The starting design is a 118-residue nanobody that rests its CDR2, its CDR3 and part of its framework against the strands and neighbouring loops of the target, a multicopper oxidase domain-containing protein from Pseudomonadota. All structures here are computed models, and the binding outcomes are predictions drawn from them, not measurements.

Target sequence: MSIFWLSRKKPTRELEIHLTGNMERYIWALDGIMFRDAAPVNIKPNERVRITLVNDTMMNHPMHLHGMWSDLRAPDGDFQVRKHTITVQPAQKISFDVTGEVGRWAWHCHLLYHMEAGMFREVAVV

Starting nanobody: QVQLVESGGGLVQAGGSLRLSCAASRSSIRFFLMGWYRQAPGKQRELVADIFEDGEAFYADSVKGRFTIARDNAKNTAYLQMNSLKPEDTAVYYCNAENLTGPYLELWGQGTQVTVSS

Residues are numbered sequentially along each chain, not by an antibody scheme. In the binder's CDR2, F52 lies against target T85 and H110, E56 hydrogen-bonds to H110, and F58 covers H64 and H84. In CDR3, E98 forms a salt bridge with target K83 and a hydrogen bond with T87, L100 rests on P62, the G102 backbone hydrogen-bonds to N60, and Y104 spans N60, T87 and Q89. From the framework, Y37 meets target V81, and Q44 meets F4 and F79. Each mutant carries two swaps in the template, meaning the best design so far, initially this one.

The first mutant combines F52→I and Y59→E in CDR2. F52 lies against target T85 and H110, while Y59 only grazes target W69. In short, binding is predicted to be much worse. The mutant finds no reliable placement on the target. A branched isoleucine may be a poor substitute for a flat ring against histidine, though the new charge at position 59 could also contribute.

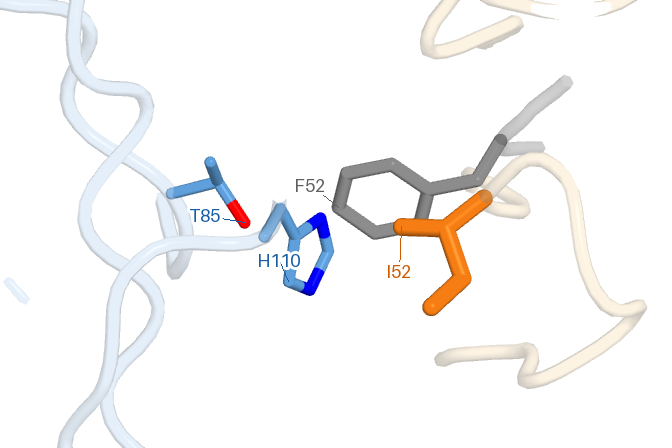
F52→I beside target T85 and H110, with the old side chain gray, the new one orange and target residues blue, as in all close-ups. In every panel, a dashed line is a polar contact in that particular model; the text counts only contacts that most of the models share.

F52→S is next paired with E98→K, replacing the ring on target T85 and H110 and the glutamate bonded to target K83 and T87. Versus the template, this mutant is expected to be a far weaker binder. Its position in the complex is uncertain. A lysine facing target K83 would turn attraction into repulsion, and serine offers little packing surface, so either swap could be costly.

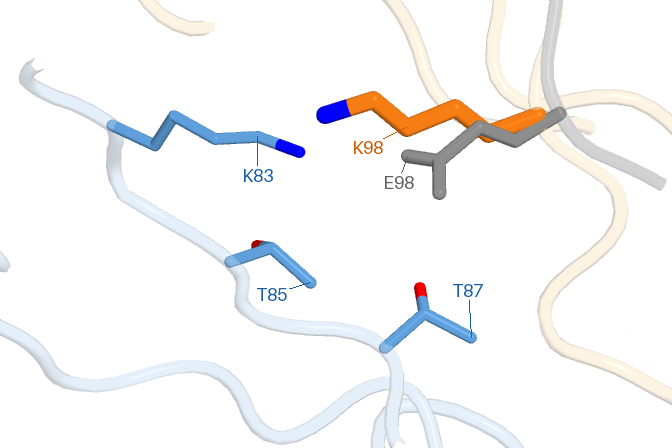
E98→K, overlaid on the template's pose, with target K83, T85 and T87.

F58→T and Y59→I replace adjacent CDR2 aromatics, the first covering target H64 and H84 and the second brushing W69. The predicted grip on the target loosens. T58 keeps the contact with H84 but not H64, and I59 makes no lasting contact. Threonine is probably too small to span both histidines.

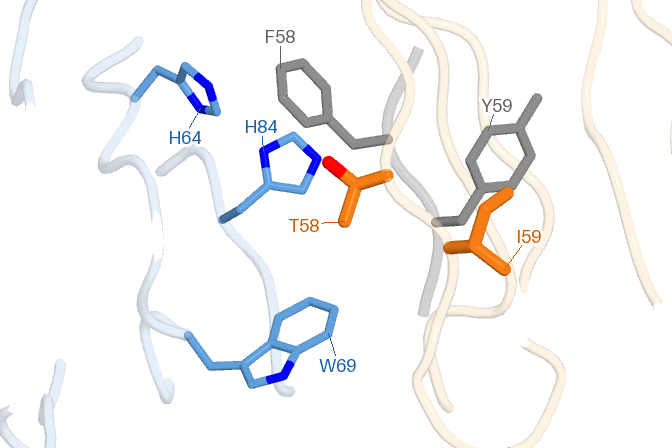
F58→T and Y59→I with target H64, W69 and H84.

Another mutant joins F52→S to L100→F. In the template, F52 meets target T85 and H110, and L100 rests on target P62. The short version is worse predicted binding. S52 hardly reaches H110, whereas F100 keeps P62, adds target L111 and makes a backbone hydrogen bond to N60. Binder L47 gains a backbone-to-backbone hydrogen bond with target R82 and contact with K83, and binder A60 meets W69. However, binder E56 loses its bond to H110, and Y104 leaves N60. The added contacts apparently do not make up for those lost.

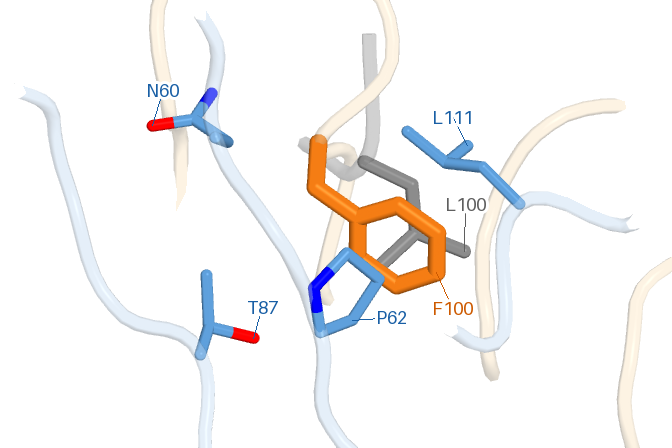
L100→F with target N60, P62, T87 and L111.

D50→M and Y59→E alter two CDR2 residues that lightly touch target H84 and W69, respectively. Compared with the template, the mutant is predicted to be much the weaker binder. No dependable bound arrangement emerges. Methionine may fit poorly where a short polar group approaches H84, but Y59→E has now appeared in two large losses and is also suspect.

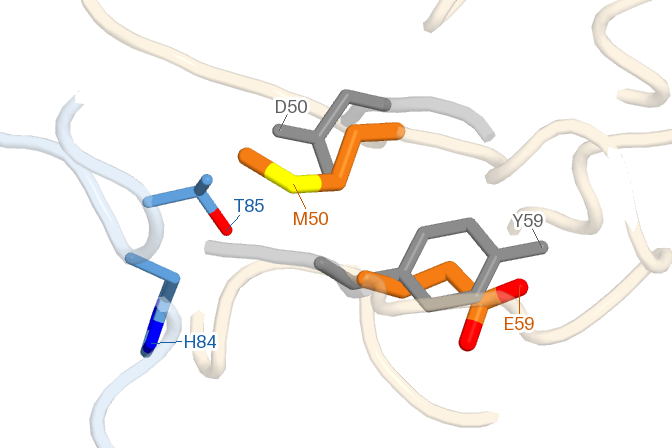
D50→M and Y59→E with target H84 and T85.

D54→G removes a CDR2 side chain that skims target H110 and L112, while Y104→L replaces the CDR3 ring across target N60, T87 and Q89. The modelled grip neither tightens nor loosens appreciably, and the template is kept. G54 has no steady partner, and L104 contacts only Q89. Neither the aspartate nor the full reach of the tyrosine seems essential, unless the two swaps offset each other.

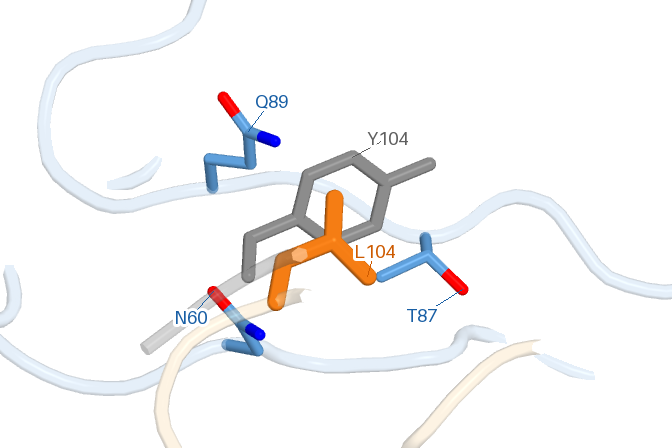
Y104→L with target N60, T87 and Q89.

F52→Y adds a hydroxyl to the ring on target T85 and H110, and Y104→H puts a smaller ring at the position facing N60, T87 and Q89. In brief, binding is expected to be worse. The complex is too uncertain for contacts to be assigned. The hydroxyl may be hard to accommodate, or the more polar histidine may pack less well.

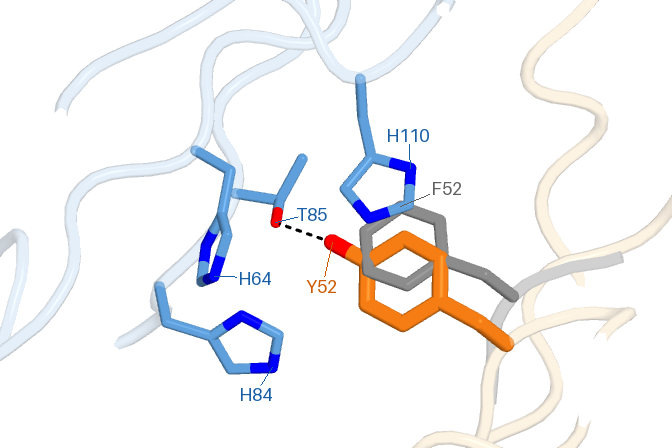
F52→Y with target H64, H84, T85 and H110.

S28→T in CDR1 comes with T101→G in CDR3. S28 has no lasting target contact, and T101 just brushes target L111. Versus the template, this is predicted to be the stronger binder, and it becomes the new template. T28 still makes no steady contact, and G101 still brushes L111. Elsewhere, binder F52 trades target T85 for H64, and E56 loses its hydrogen bond to H110, which suggests that bond is dispensable. Glycine allows backbone angles that threonine disfavors and might let the loops settle differently, although its effect cannot be separated from that of T28.

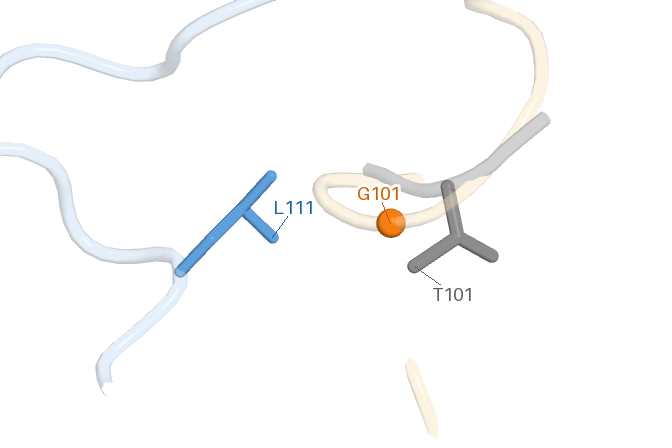
T101→G beside target L111.

D50→N and L100→R follow. In this template, D50 lies against target H84 and hydrogen-bonds to it, and L100 rests on target P62. The predicted grip loosens sharply. The mutant has no well-defined docking position. Arginine brings a charge to a nonpolar contact, and asparagine removes the charge beside H84, so both are plausible causes.

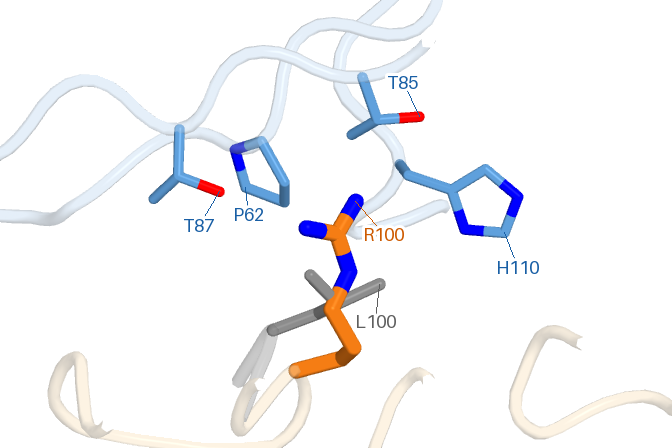
L100→R, overlaid on the template's pose, with target P62, T85, T87 and H110.

N99→R and P103→E place opposite charges in CDR3. N99 has no steady target partner, and P103 grazes target N60. The short version is better predicted binding, and both swaps are carried forward. R99 makes no lasting contact and E103 still only grazes N60, so the contacts do not explain the gain. A change in the loop's preferred shape is one possibility.

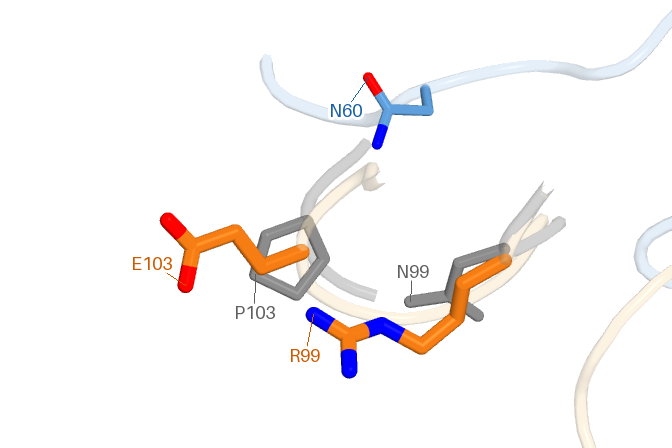
P103→E and N99→R with target N60.

I29→L and F32→Y are conservative swaps at CDR1 positions with no persistent target contact. Compared with the template, the mutant is predicted to bind more strongly, and it takes over as template. Neither new residue steadily engages the target, but neighbouring binder L33 now lies against target H84. The benefit may be indirect, through a small adjustment of CDR1.

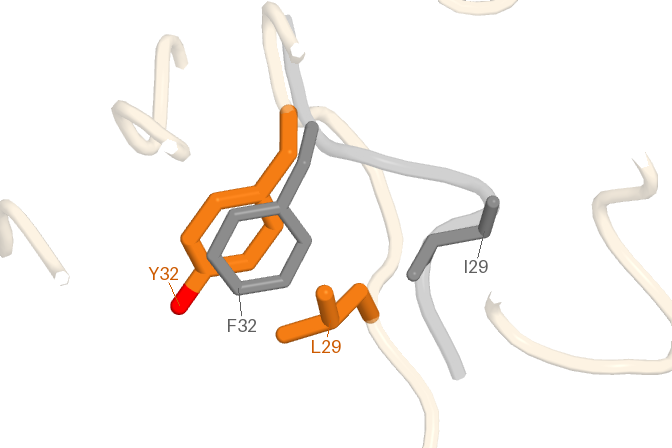
I29→L and F32→Y, with no target residue close enough to be drawn.

L100→Y enlarges the residue on target P62, while Y104→T shrinks the one now lying on target T87 and Q89. The computed grip loosens. Yet Y100 reaches P62, T87 and L111, and T104 hydrogen-bonds to N60 and Q89 while staying against Q89. Binder Y32 also meets target H110 and hydrogen-bonds to it, but binder F52 loses H64. The new contacts may come at the expense of CDR2's fit, and exposed hydrogen bonds often gain little because they replace bonds to water.

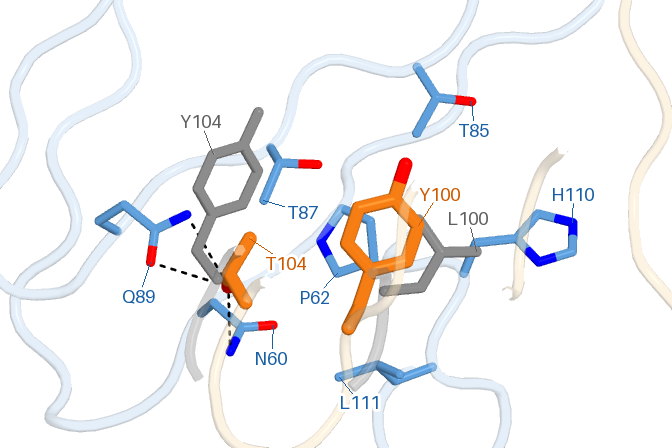
L100→Y and Y104→T with target N60, P62, T85, T87, Q89, H110 and L111.

D50→Y and F52→Y put two tyrosines in CDR2, where D50 hydrogen-bonds to target H84 and F52 now sits among target H64, H84 and H110. In short, the modelled binding is far worse. No trustworthy placement is found. Added bulk probably crowds the histidines, and the aspartate's interaction is given up as well.

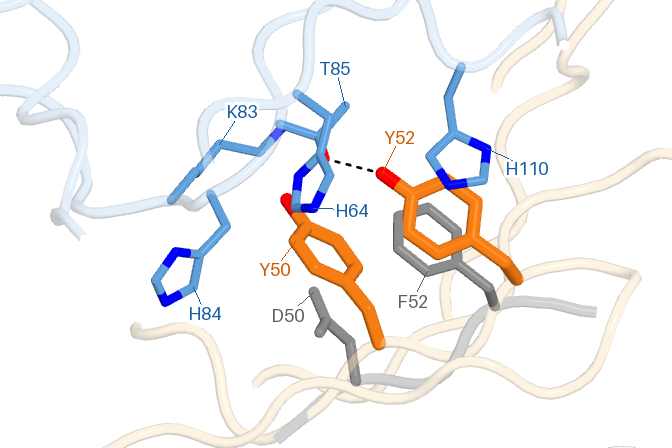
F52→Y and D50→Y with target H64, K83, H84, T85 and H110.

F52→Q and L100→H introduce polar side chains in place of the ring among those three target histidines and the leucine on target P62. Versus the template, the mutant is expected to be a much weaker binder. How it would sit is unresolved. Losing hydrophobic packing in both loops at once is a reasonable explanation.

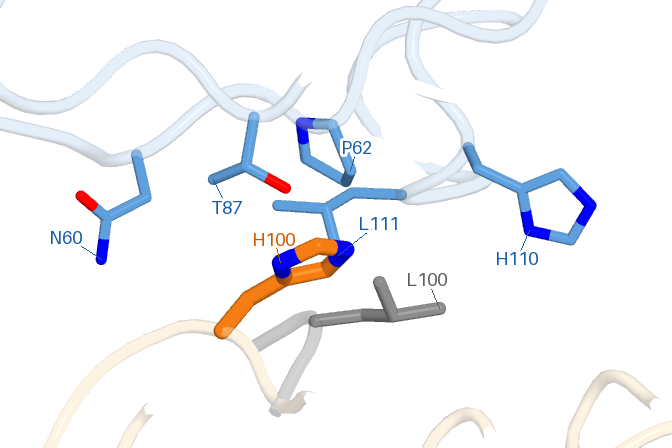
L100→H, overlaid on the template's pose, with target N60, P62, T87, H110 and L111.

F52→Y is then combined with Y104→L. F52 contacts target H64, H84 and H110, and Y104 contacts target T87 and Q89. The expected grip loosens greatly. Y52 keeps H84 and H110 and gains a hydrogen bond to T85 but loses H64, while L104 retains only Q89. Because Y104→L was tolerated alongside D54→G in the starting design, suspicion falls mainly on Y52, whose hydroxyl may draw the ring away from H64.

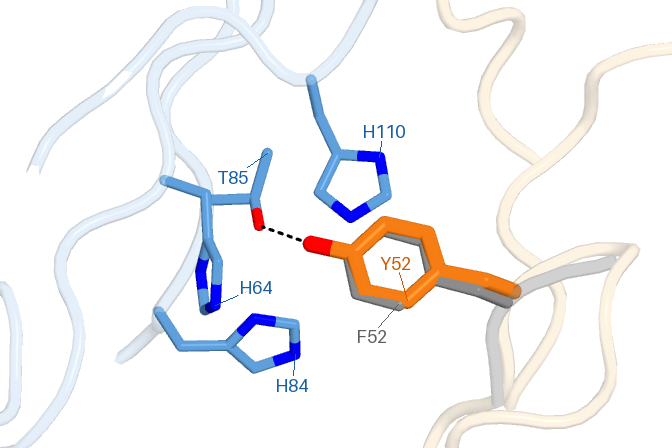
F52→Y with target H64, H84, T85 and H110.

F58→Y adds a hydroxyl to the ring on target H64 and H84, and Y104→F removes one from the ring on target T87 and Q89. The short version is essentially no predicted change in binding, and the template stays. Both rings keep their partners, and Y58 adds a hydrogen bond to H64. Ring packing seems to matter more than the hydroxyls at these positions.

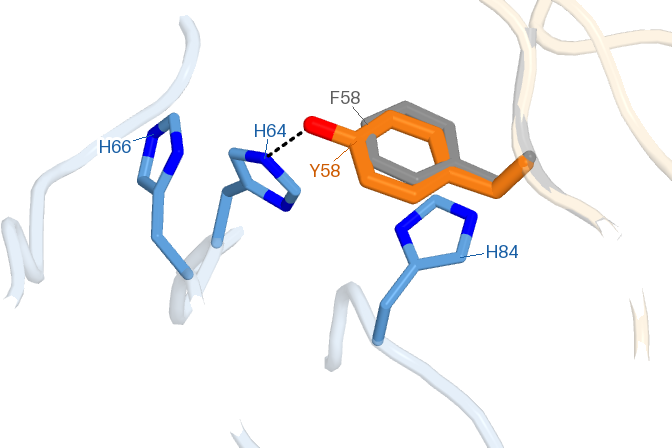
F58→Y with target H64, H66 and H84.

The best design overall carries S28→T, I29→L, F32→Y, N99→R, T101→G and P103→E. It is predicted to bind far better than the starting design, and its interface is modelled with confidence.

Final nanobody: QVQLVESGGGLVQAGGSLRLSCAASRSTLRFYLMGWYRQAPGKQRELVADIFEDGEAFYADSVKGRFTIARDNAKNTAYLQMNSLKPEDTAVYYCNAERLGGEYLELWGQGTQVTVSS

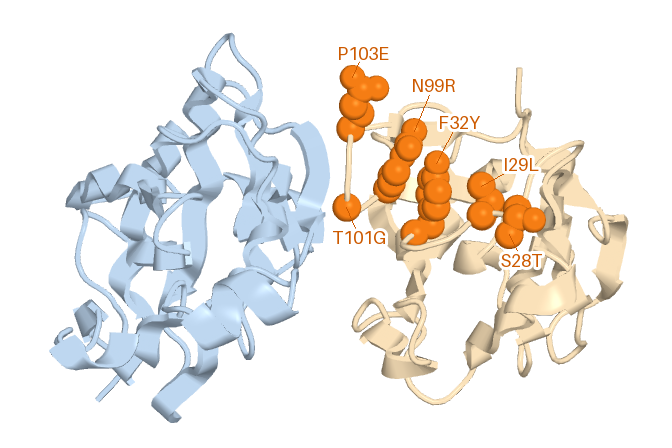
The whole final complex, with the target pale blue, the binder pale orange and side chains that differ from the start as orange spheres.

Against this target, the predictions favor a close fit around its H64, H84 and H110. The binder provides this with phenylalanine at 52 touching all three, phenylalanine or tyrosine at 58 across H64 and H84, and both L33 and the short, hydrogen-bonding D50 against H84. In CDR3, the favored arrangement has acidic E98 paired with target K83 and T87, a medium-sized nonpolar L100 on P62, and the G102 backbone bonded to N60. Binder position 104, over target T87 and Q89, appears more tolerant: phenylalanine and leucine occur in neutral mutants, although histidine and threonine occur only in ones predicted to be weaker. The framework completes the interface, with Y37 on target V81, L47 on W69, and Q44 against F79 and hydrogen-bonded to R8.

The predictions disfavor every mutant that replaces binder D50, F52 or L100, even with a close relative, as well as those that reverse the charge at 98, shrink 58 or replace Y59. Since the swaps come in pairs, blame for any single one remains an inference. Extra contacts alone do not signal improvement. The predicted gains come from keeping the central side chains and varying nearby CDR1 and CDR3 residues that touch the target little or not at all.